How does a binder grip a helix on which exposed greasy side chains sit among charged ones? It has to cover the hydrocarbon without leaving nearby charges buried and unpaired. That is the problem posed by this site on a response regulator from Hyphobacterium sp., and the binder is a nanobody. Every structure and outcome here is a structural model's prediction, plausible but never measured.

Target: MSRLVDIERKVTLLHVEDDDGDAFLTQRAFREMSSSIDLVRVTGGQDALQFIKRKGPYGDAPRTGCVLLDLNMANGDGLWLLDRMKELDASQQVPTVVLSGAPDCVAETRGYRFVSCAIVKPDNQAAFERLMAAVRRVTAMTIGIAA

Starting nanobody: EVQLVESGGGLVQAGDSLRLSCTASGRTISDFLVAWFRQAPGKEREFVSVIYVRLGLTDYADSVRGRFSISADSAKNTVYLQMNSLKPEDTAVYYCAVREINWRGNFDKEDTYDHWGQGTQVTVSS

The two are predicted to dock like this:
């Protein structure tokens, strides 16, 4: 059979964010990367975990290539999600970029090998550009892993 | 359930302005992202502009940025597209569309929108 192998050109970026305004602003910024990134947003850790595991309402979800996690969610379940992701099988492990209000959140993310970097949540154009650069680096690694 | 009716299209000369309206019924527009798309003859439908009505956040396609402005009047349950400095290449059927706040995919992709109006024709003569 000589069918071309379907090569997924786009990586699914799962944005875990409970603030609708921050979600909109992030989507607006990532429109510049829409040829390589499909951004999907969920509002909490439970939905994020089910999306990653492709369970419940997310049974038809694409494979998650990168998680963008806001630790400052109002319900406080960002760390809960990191703990659940630590327990995932190797085949479901997903590189993660963490957003925090603190410039140095290394202590909060220590022990989570899948956390590729932690970034101060952007509040201006330059900060969004840094976030996009970080996601570009992480998703380039994901594409390389999948290949 | 939501229904959308566009209005305000017409024939204008290059350089003119025109304002399109998209009036919703059944649900308040504050519950949605509301977008304008357009389709020129022989071309694919393309994104024009979006507004998150509740927060007043907006974005635009590069081809219209600086010339078009999207706004909302929640009391009239209506979204407007103010189109200034119109060019012949703006000639198209303009559609309004809405999607839920939960964001499956980028808001500039037509397949993420759940409900569409029937469209209003804008023709810009040179």

Numbering runs sequentially along each chain, not by an antibody scheme. The target's helix presents Asp20, Phe24, Gln27, Arg28 and Arg31, beside a strand running from Asp38 to Arg41. Swapped residues are always the binder's, and the residues they touch are the target's. Each mutant is made from the best design so far, the incumbent.

In CDR2, Tyr52 lies against Asp20 and Phe24 and hydrogen-bonds to Asp20, while Leu57 covers Gly21, Phe24 and Leu25. Would lysine in place of Tyr52 and methionine in place of Leu57 be a step backward?

Result: Yes, predicted binding worsens. Both keep the same neighbours, but the hydrogen bond disappears. A charged side chain may suit Phe24 poorly, though methionine could share the blame.

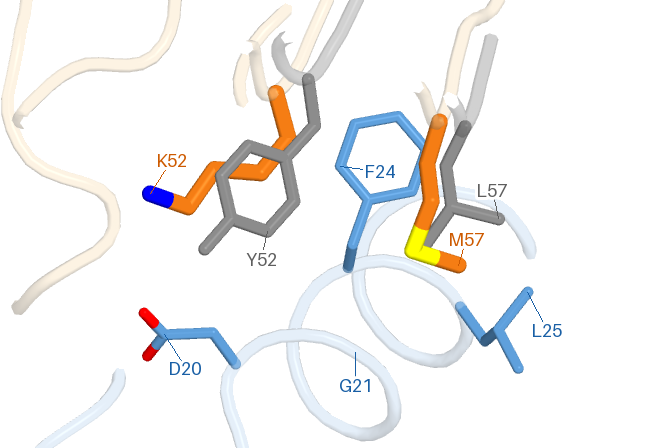
Lysine replacing Tyr52 and methionine replacing Leu57 near Asp20, Gly21, Phe24 and Leu25, with old side chains gray, new ones orange and target residues blue. Here and below, any dashes link polar atoms that lie close in one sampled model; some don't hold up in repeat predictions, and the text doesn't count them.

Tyr52 is still bonded to Asp20, which Ile101 in CDR3 also touches. Would I regret ordering phenylalanine in place of Tyr52 and leucine in place of Ile101?

Result: No, predicted binding improves, and both swaps stay. Phe52 still meets Asp20 and Phe24, and Leu101 meets Asp20. The hydrogen bond looks dispensable, so hydrophobic cover may matter more at 52.

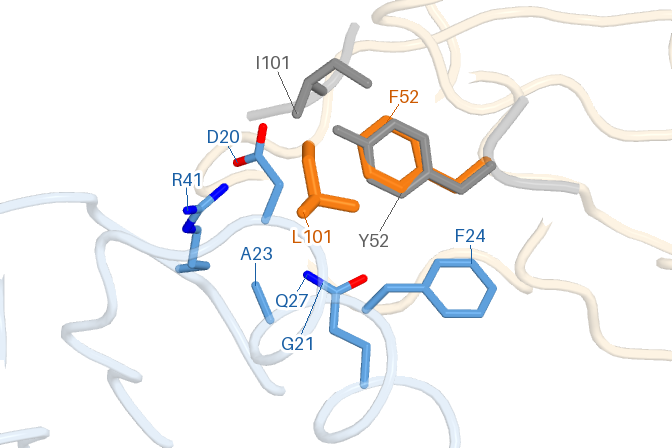
Phenylalanine replacing Tyr52 and leucine replacing Ile101 near Asp20, Phe24 and Gln27.

In CDR3, Leu101 touches Asp20, Phe107 spans Phe24, Gln27, Arg28 and Arg31, and Lys109 sits near the like-charged Lys10. Can histidine in place of Leu101, with glutamine in place of both Phe107 and Lys109, out-bind the incumbent?

Result: No, it is predicted to fall far short. His101 keeps Asp20 and Gln109 only grazes the target, while Gln107 loses both arginines. The missing ring is a plausible cause, though untested alone.

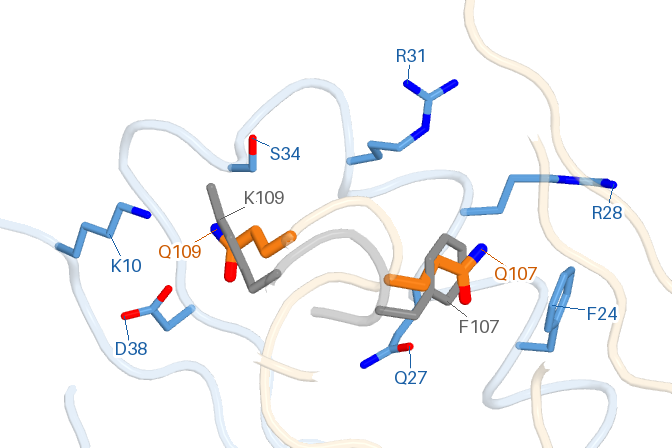
Glutamine replacing Phe107 and Lys109 near Lys10, Phe24, Gln27, Arg28, Arg31 and Asp38.

Besides Leu101 on Asp20, CDR3 has Gly105 brushing Gln27, Leu39 and Val40, and Asp108 in a salt bridge with Arg31. What would you expect from arginine in place of both Leu101 and Gly105, and glycine in place of Asp108?

Result: Expect much weaker binding. No reliable pose emerges, so contacts cannot explain it. An arginine may simply not fit where glycine sat.

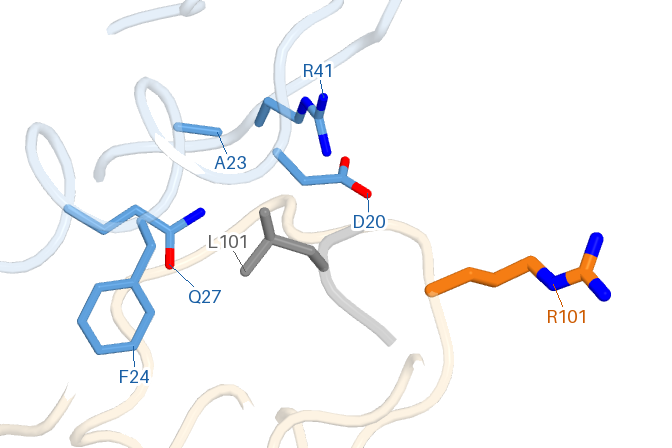
Arginine replacing Leu101, laid onto the earlier pose, near Asp20, Phe24 and Arg41.

Ser30 in CDR1 makes no lasting contact, Asn102 in CDR3 grazes Arg41, and Phe107 lies along the helix. Would asparagine in place of Ser30, lysine in place of Asn102 and tyrosine in place of Phe107 be a step backward?

Result: No, a predicted step forward, and all three are kept. The pose shifts. Asn30 stays clear, Lys102 hydrogen-bonds to Asp18's backbone and, through its own backbone, to Asp20. Tyr107 rests on Phe24 and Gln27, bonding to Gln27 and to Arg28's backbone. The binder's Trp103 settles onto Asp20, Ala23 and Phe24. Together, the new bonds probably seat CDR3 better.

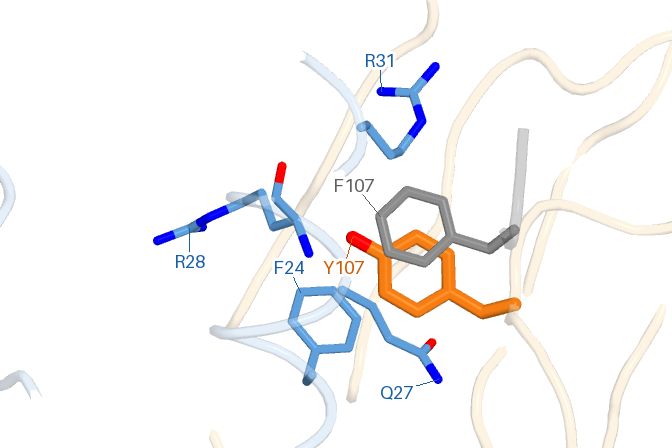
Tyrosine replacing Phe107 near Phe24, Gln27, Arg28 and Arg31.

Phe52 covers Asp20 and Phe24, while Lys102 and Tyr107 make those new bonds. Would I regret tyrosine in place of Phe52, asparagine in place of Lys102 and leucine in place of Tyr107?

Result: Probably, as predicted binding gets much worse. Tyr52 keeps its neighbours, but Asn102 and Leu107 lose the hydrogen bonds, and the binder's Trp103 leaves Asp20, Ala23 and Phe24. CDR3 appears to be unseated.

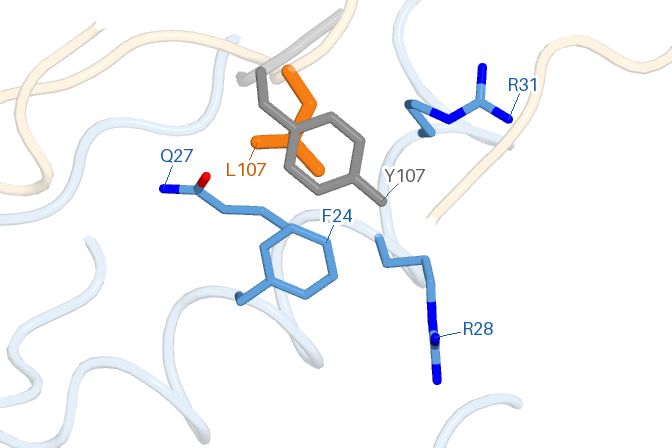
Leucine replacing Tyr107 near Phe24, Gln27, Arg28 and Arg31, with the old binder laid onto the new pose.

Thr28 in CDR1 has no steady partner, and Asp108 pairs with Arg31. Can serine in place of Thr28 and leucine in place of Asp108 out-bind the incumbent?

Result: No, the prediction is a tie, and neither is kept. Ser28 stays clear and Leu108 leans on Arg31. The binder's framework Asp62 takes over the salt bridge while its Lys109 pairs with Asp38, which may offset the lost charge.

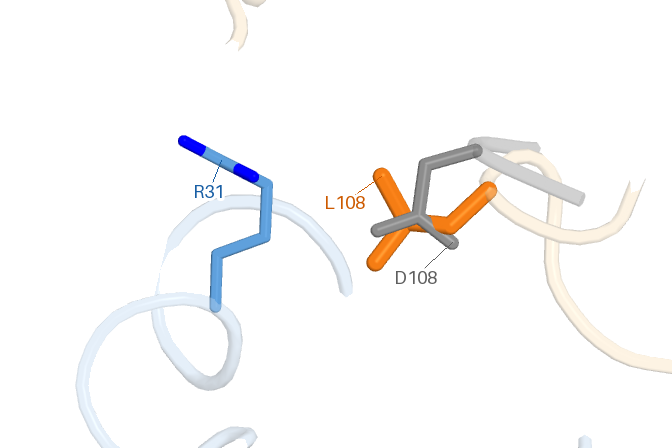
Leucine replacing Asp108 beside Arg31.

Lys102 bonds to Asp18 and Asp20, and Tyr107 to Gln27 and Arg28. What would you expect from just asparagine in place of Lys102 and leucine in place of Tyr107?

Result: Expect far weaker binding. Asn102 touches Thr43 and Leu107 lies on the helix, but their hydrogen bonds are gone and the binder's Trp103 again withdraws. This pair is damaging even with Phe52 retained, though the shares are unknown.

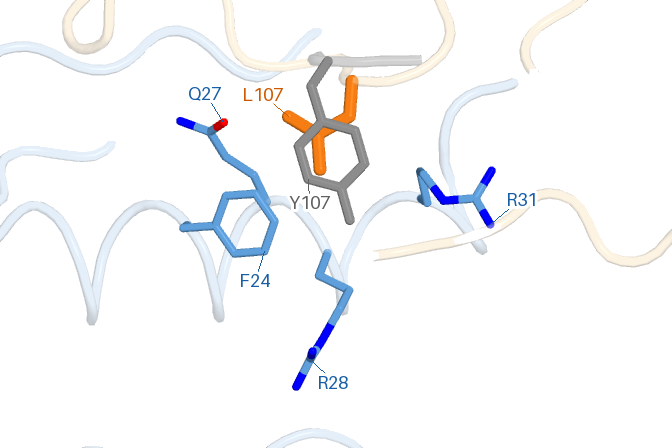
Leucine replacing Tyr107 beside Phe24, Gln27, Arg28 and Arg31, with the old binder overlaid on the new pose.

Arg99 in CDR3 has no steady target contact, and Asp108 still pairs with Arg31. Would isoleucine in place of Arg99 and leucine in place of Asp108 be a step backward?

Result: No, predicted binding steps forward, and both join the incumbent. Leu108 rests on Arg31, and the binder's Asp62 and Lys109 form the same bridges as before. Since Leu108 only tied alongside Ser28, Ile99 may be helping, perhaps through loop shape. It makes no steady contact that would explain the gain.

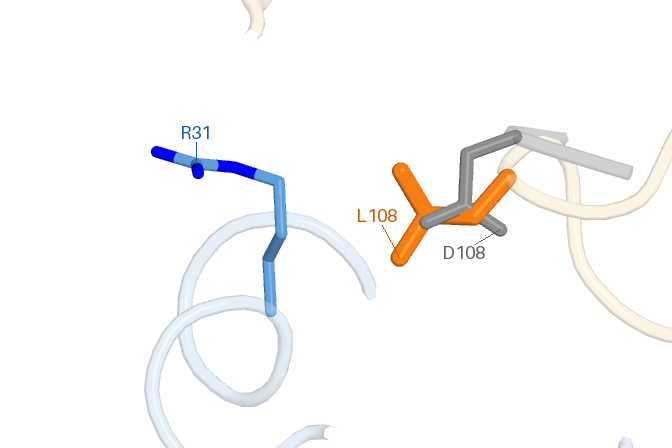
Leucine replacing Asp108 next to Arg31.

Val50 in CDR2 touches Phe24, Trp103 reaches Asp20, Ala23, Phe24, Gln27 and Arg41, and Lys109 pairs with Asp38. Would I regret tryptophan in place of Val50, serine in place of Trp103 and tyrosine in place of Lys109?

Result: Probably, because predicted binding drops sharply and no dependable pose remains. Serine cannot supply tryptophan's broad surface, but crowding at 50 or the lost charge could also contribute.

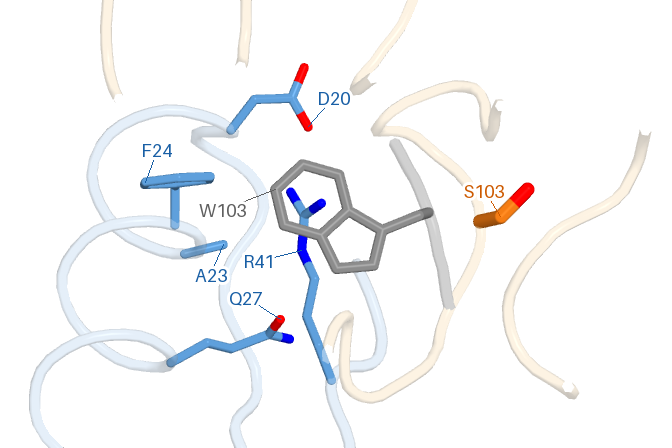
Serine replacing Trp103, laid onto the earlier pose, near Asp20, Ala23, Phe24, Gln27 and Arg41.

Asp59 in CDR2 touches Arg28 and forms a salt bridge with Arg31, while Arg104 in CDR3 pairs with Asp47. Can tyrosine in place of Asp59 and lysine in place of Arg104 out-bind the incumbent?

Result: No, it is predicted to fall far short, with no trustworthy pose. Lysine preserves a charge, whereas tyrosine removes an acid lying against arginines, making it the likelier culprit.

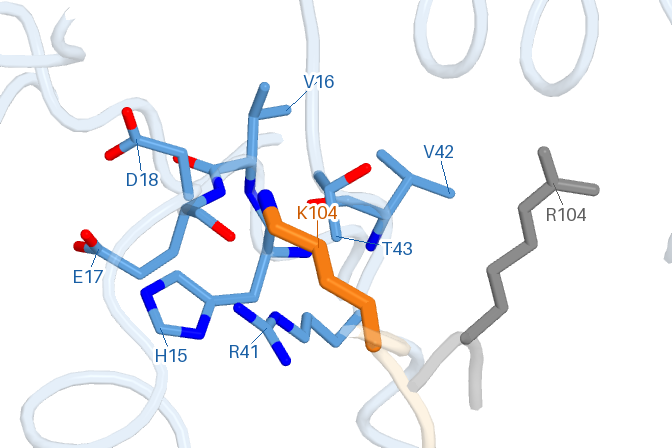
Lysine replacing Arg104, laid onto the earlier pose, near Asp18, Arg41 and Thr43.

Glu100 in CDR3 has no lasting contact, and Arg104 pairs with Asp47. What would you expect from glycine in place of Glu100 and lysine in place of Arg104?

Result: Expect roughly unchanged binding, so the incumbent stays. Gly100 remains clear and Lys104 keeps the salt bridge. Either base seems to serve, which strengthens the suspicion of Tyr59.

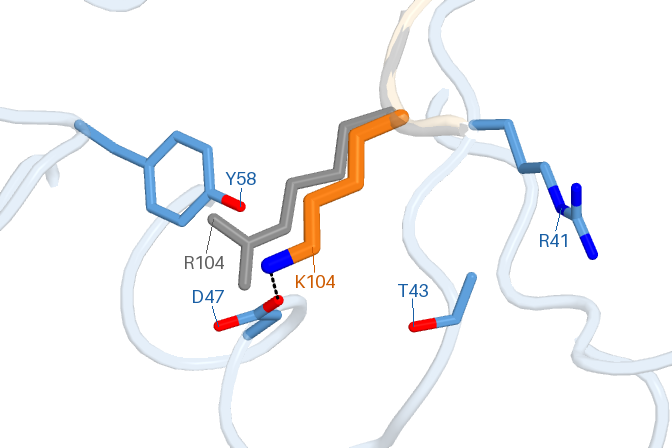
Lysine replacing Arg104 near Arg41, Thr43, Asp47 and Tyr58.

Phe52 lies on Asp20 and Phe24, and Arg104 faces Asp47. Would leucine in place of Phe52 and lysine in place of Arg104 be a step backward?

Result: No, the prediction is more like standing still, and neither is adopted. Both keep their partners, suggesting that a hydrophobic side chain at 52 need not be aromatic.

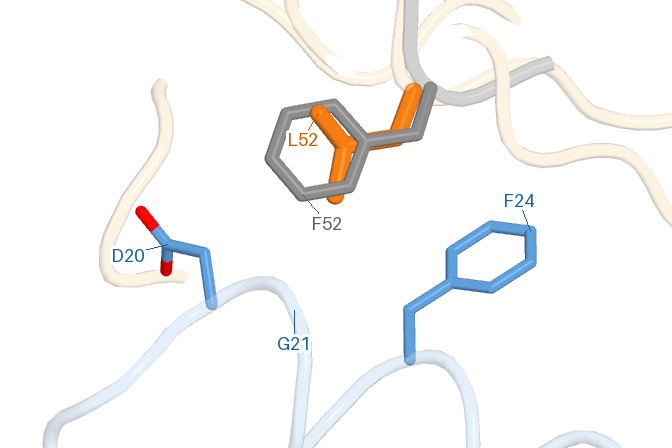
Leucine replacing Phe52 near Asp20, Gly21 and Phe24.

In CDR2, Leu55 skims Gly21, and Leu57 covers Phe24 and Leu25. Would I regret valine in place of Leu55 and isoleucine in place of Leu57?

Result: Not really, since predicted binding is about the same, and the incumbent stays. Val55 loses its faint contact and Ile57 covers the same patch, which apparently accepts either shape.

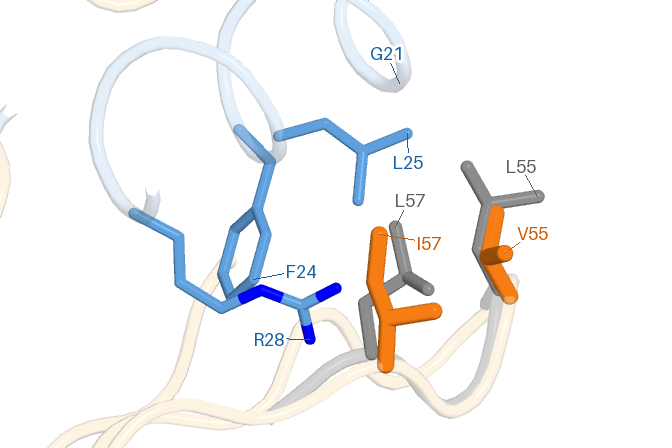
Valine replacing Leu55 and isoleucine replacing Leu57 near Gly21, Phe24 and Leu25.

Leu101 touches Asp20, Tyr107 holds Phe24, Gln27 and Arg28, and Leu108 rests on Arg31. Can serine in place of Leu101, arginine in place of Tyr107 and isoleucine in place of Leu108 out-bind the incumbent?

Result: No, it is predicted to fall far short, and its pose is uncertain. Arg107 would trade a ring for a positive charge beside the target's arginines, a plausible problem that this mutant does not isolate.

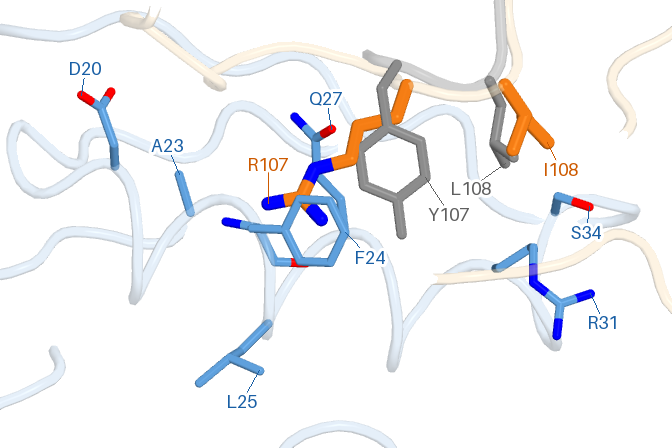
Arginine replacing Tyr107 and isoleucine replacing Leu108, laid onto the earlier pose, near Phe24, Gln27 and Arg31.

The best design overall carries Asn30, Phe52, Ile99, Leu101, Lys102, Tyr107 and Leu108. It is predicted to bind far better than the start, with a confidently modelled interface.

Final nanobody: EVQLVESGGGLVQAGDSLRLSCTASGRTINDFLVAWFRQAPGKEREFVSVIFVRLGLTDYADSVRGRFSISADSAKNTVYLQMNSLKPEDTAVYYCAVIELKWRGNYLKEDTYDHWGQGTQVTVSS

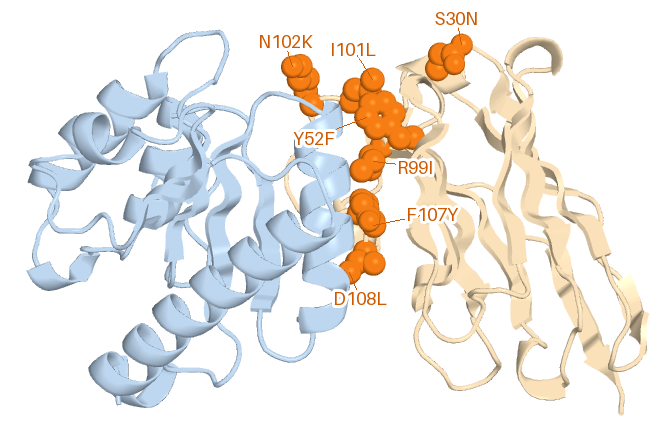
The final complex, with the target pale blue, the binder pale orange and side chains that differ from the start as orange spheres.

What does this target want? The predictions favor hydrophobic cover for its Phe24, supplied by the binder's Leu33, Val50, phenylalanine or leucine at 52, and leucine or isoleucine at 57. In CDR3 they favor Trp103 bridging helix and strand, Lys102 bonding near Asp18 and Asp20, and an aromatic at 107, with tyrosine in the best design. Around this core they favor matched charges: binder Asp59 and Asp62 for the target's Arg31, a base at 104 for Asp47, and Lys109 for Asp38. With Arg31 paired, leucine suits 108.

The predictions argue against losing the ring at 103 or 107, adding bulk at 50 or 105, placing lysine at 52, or removing the acid at 59. Each of these warnings is an inference from mutants carrying several swaps.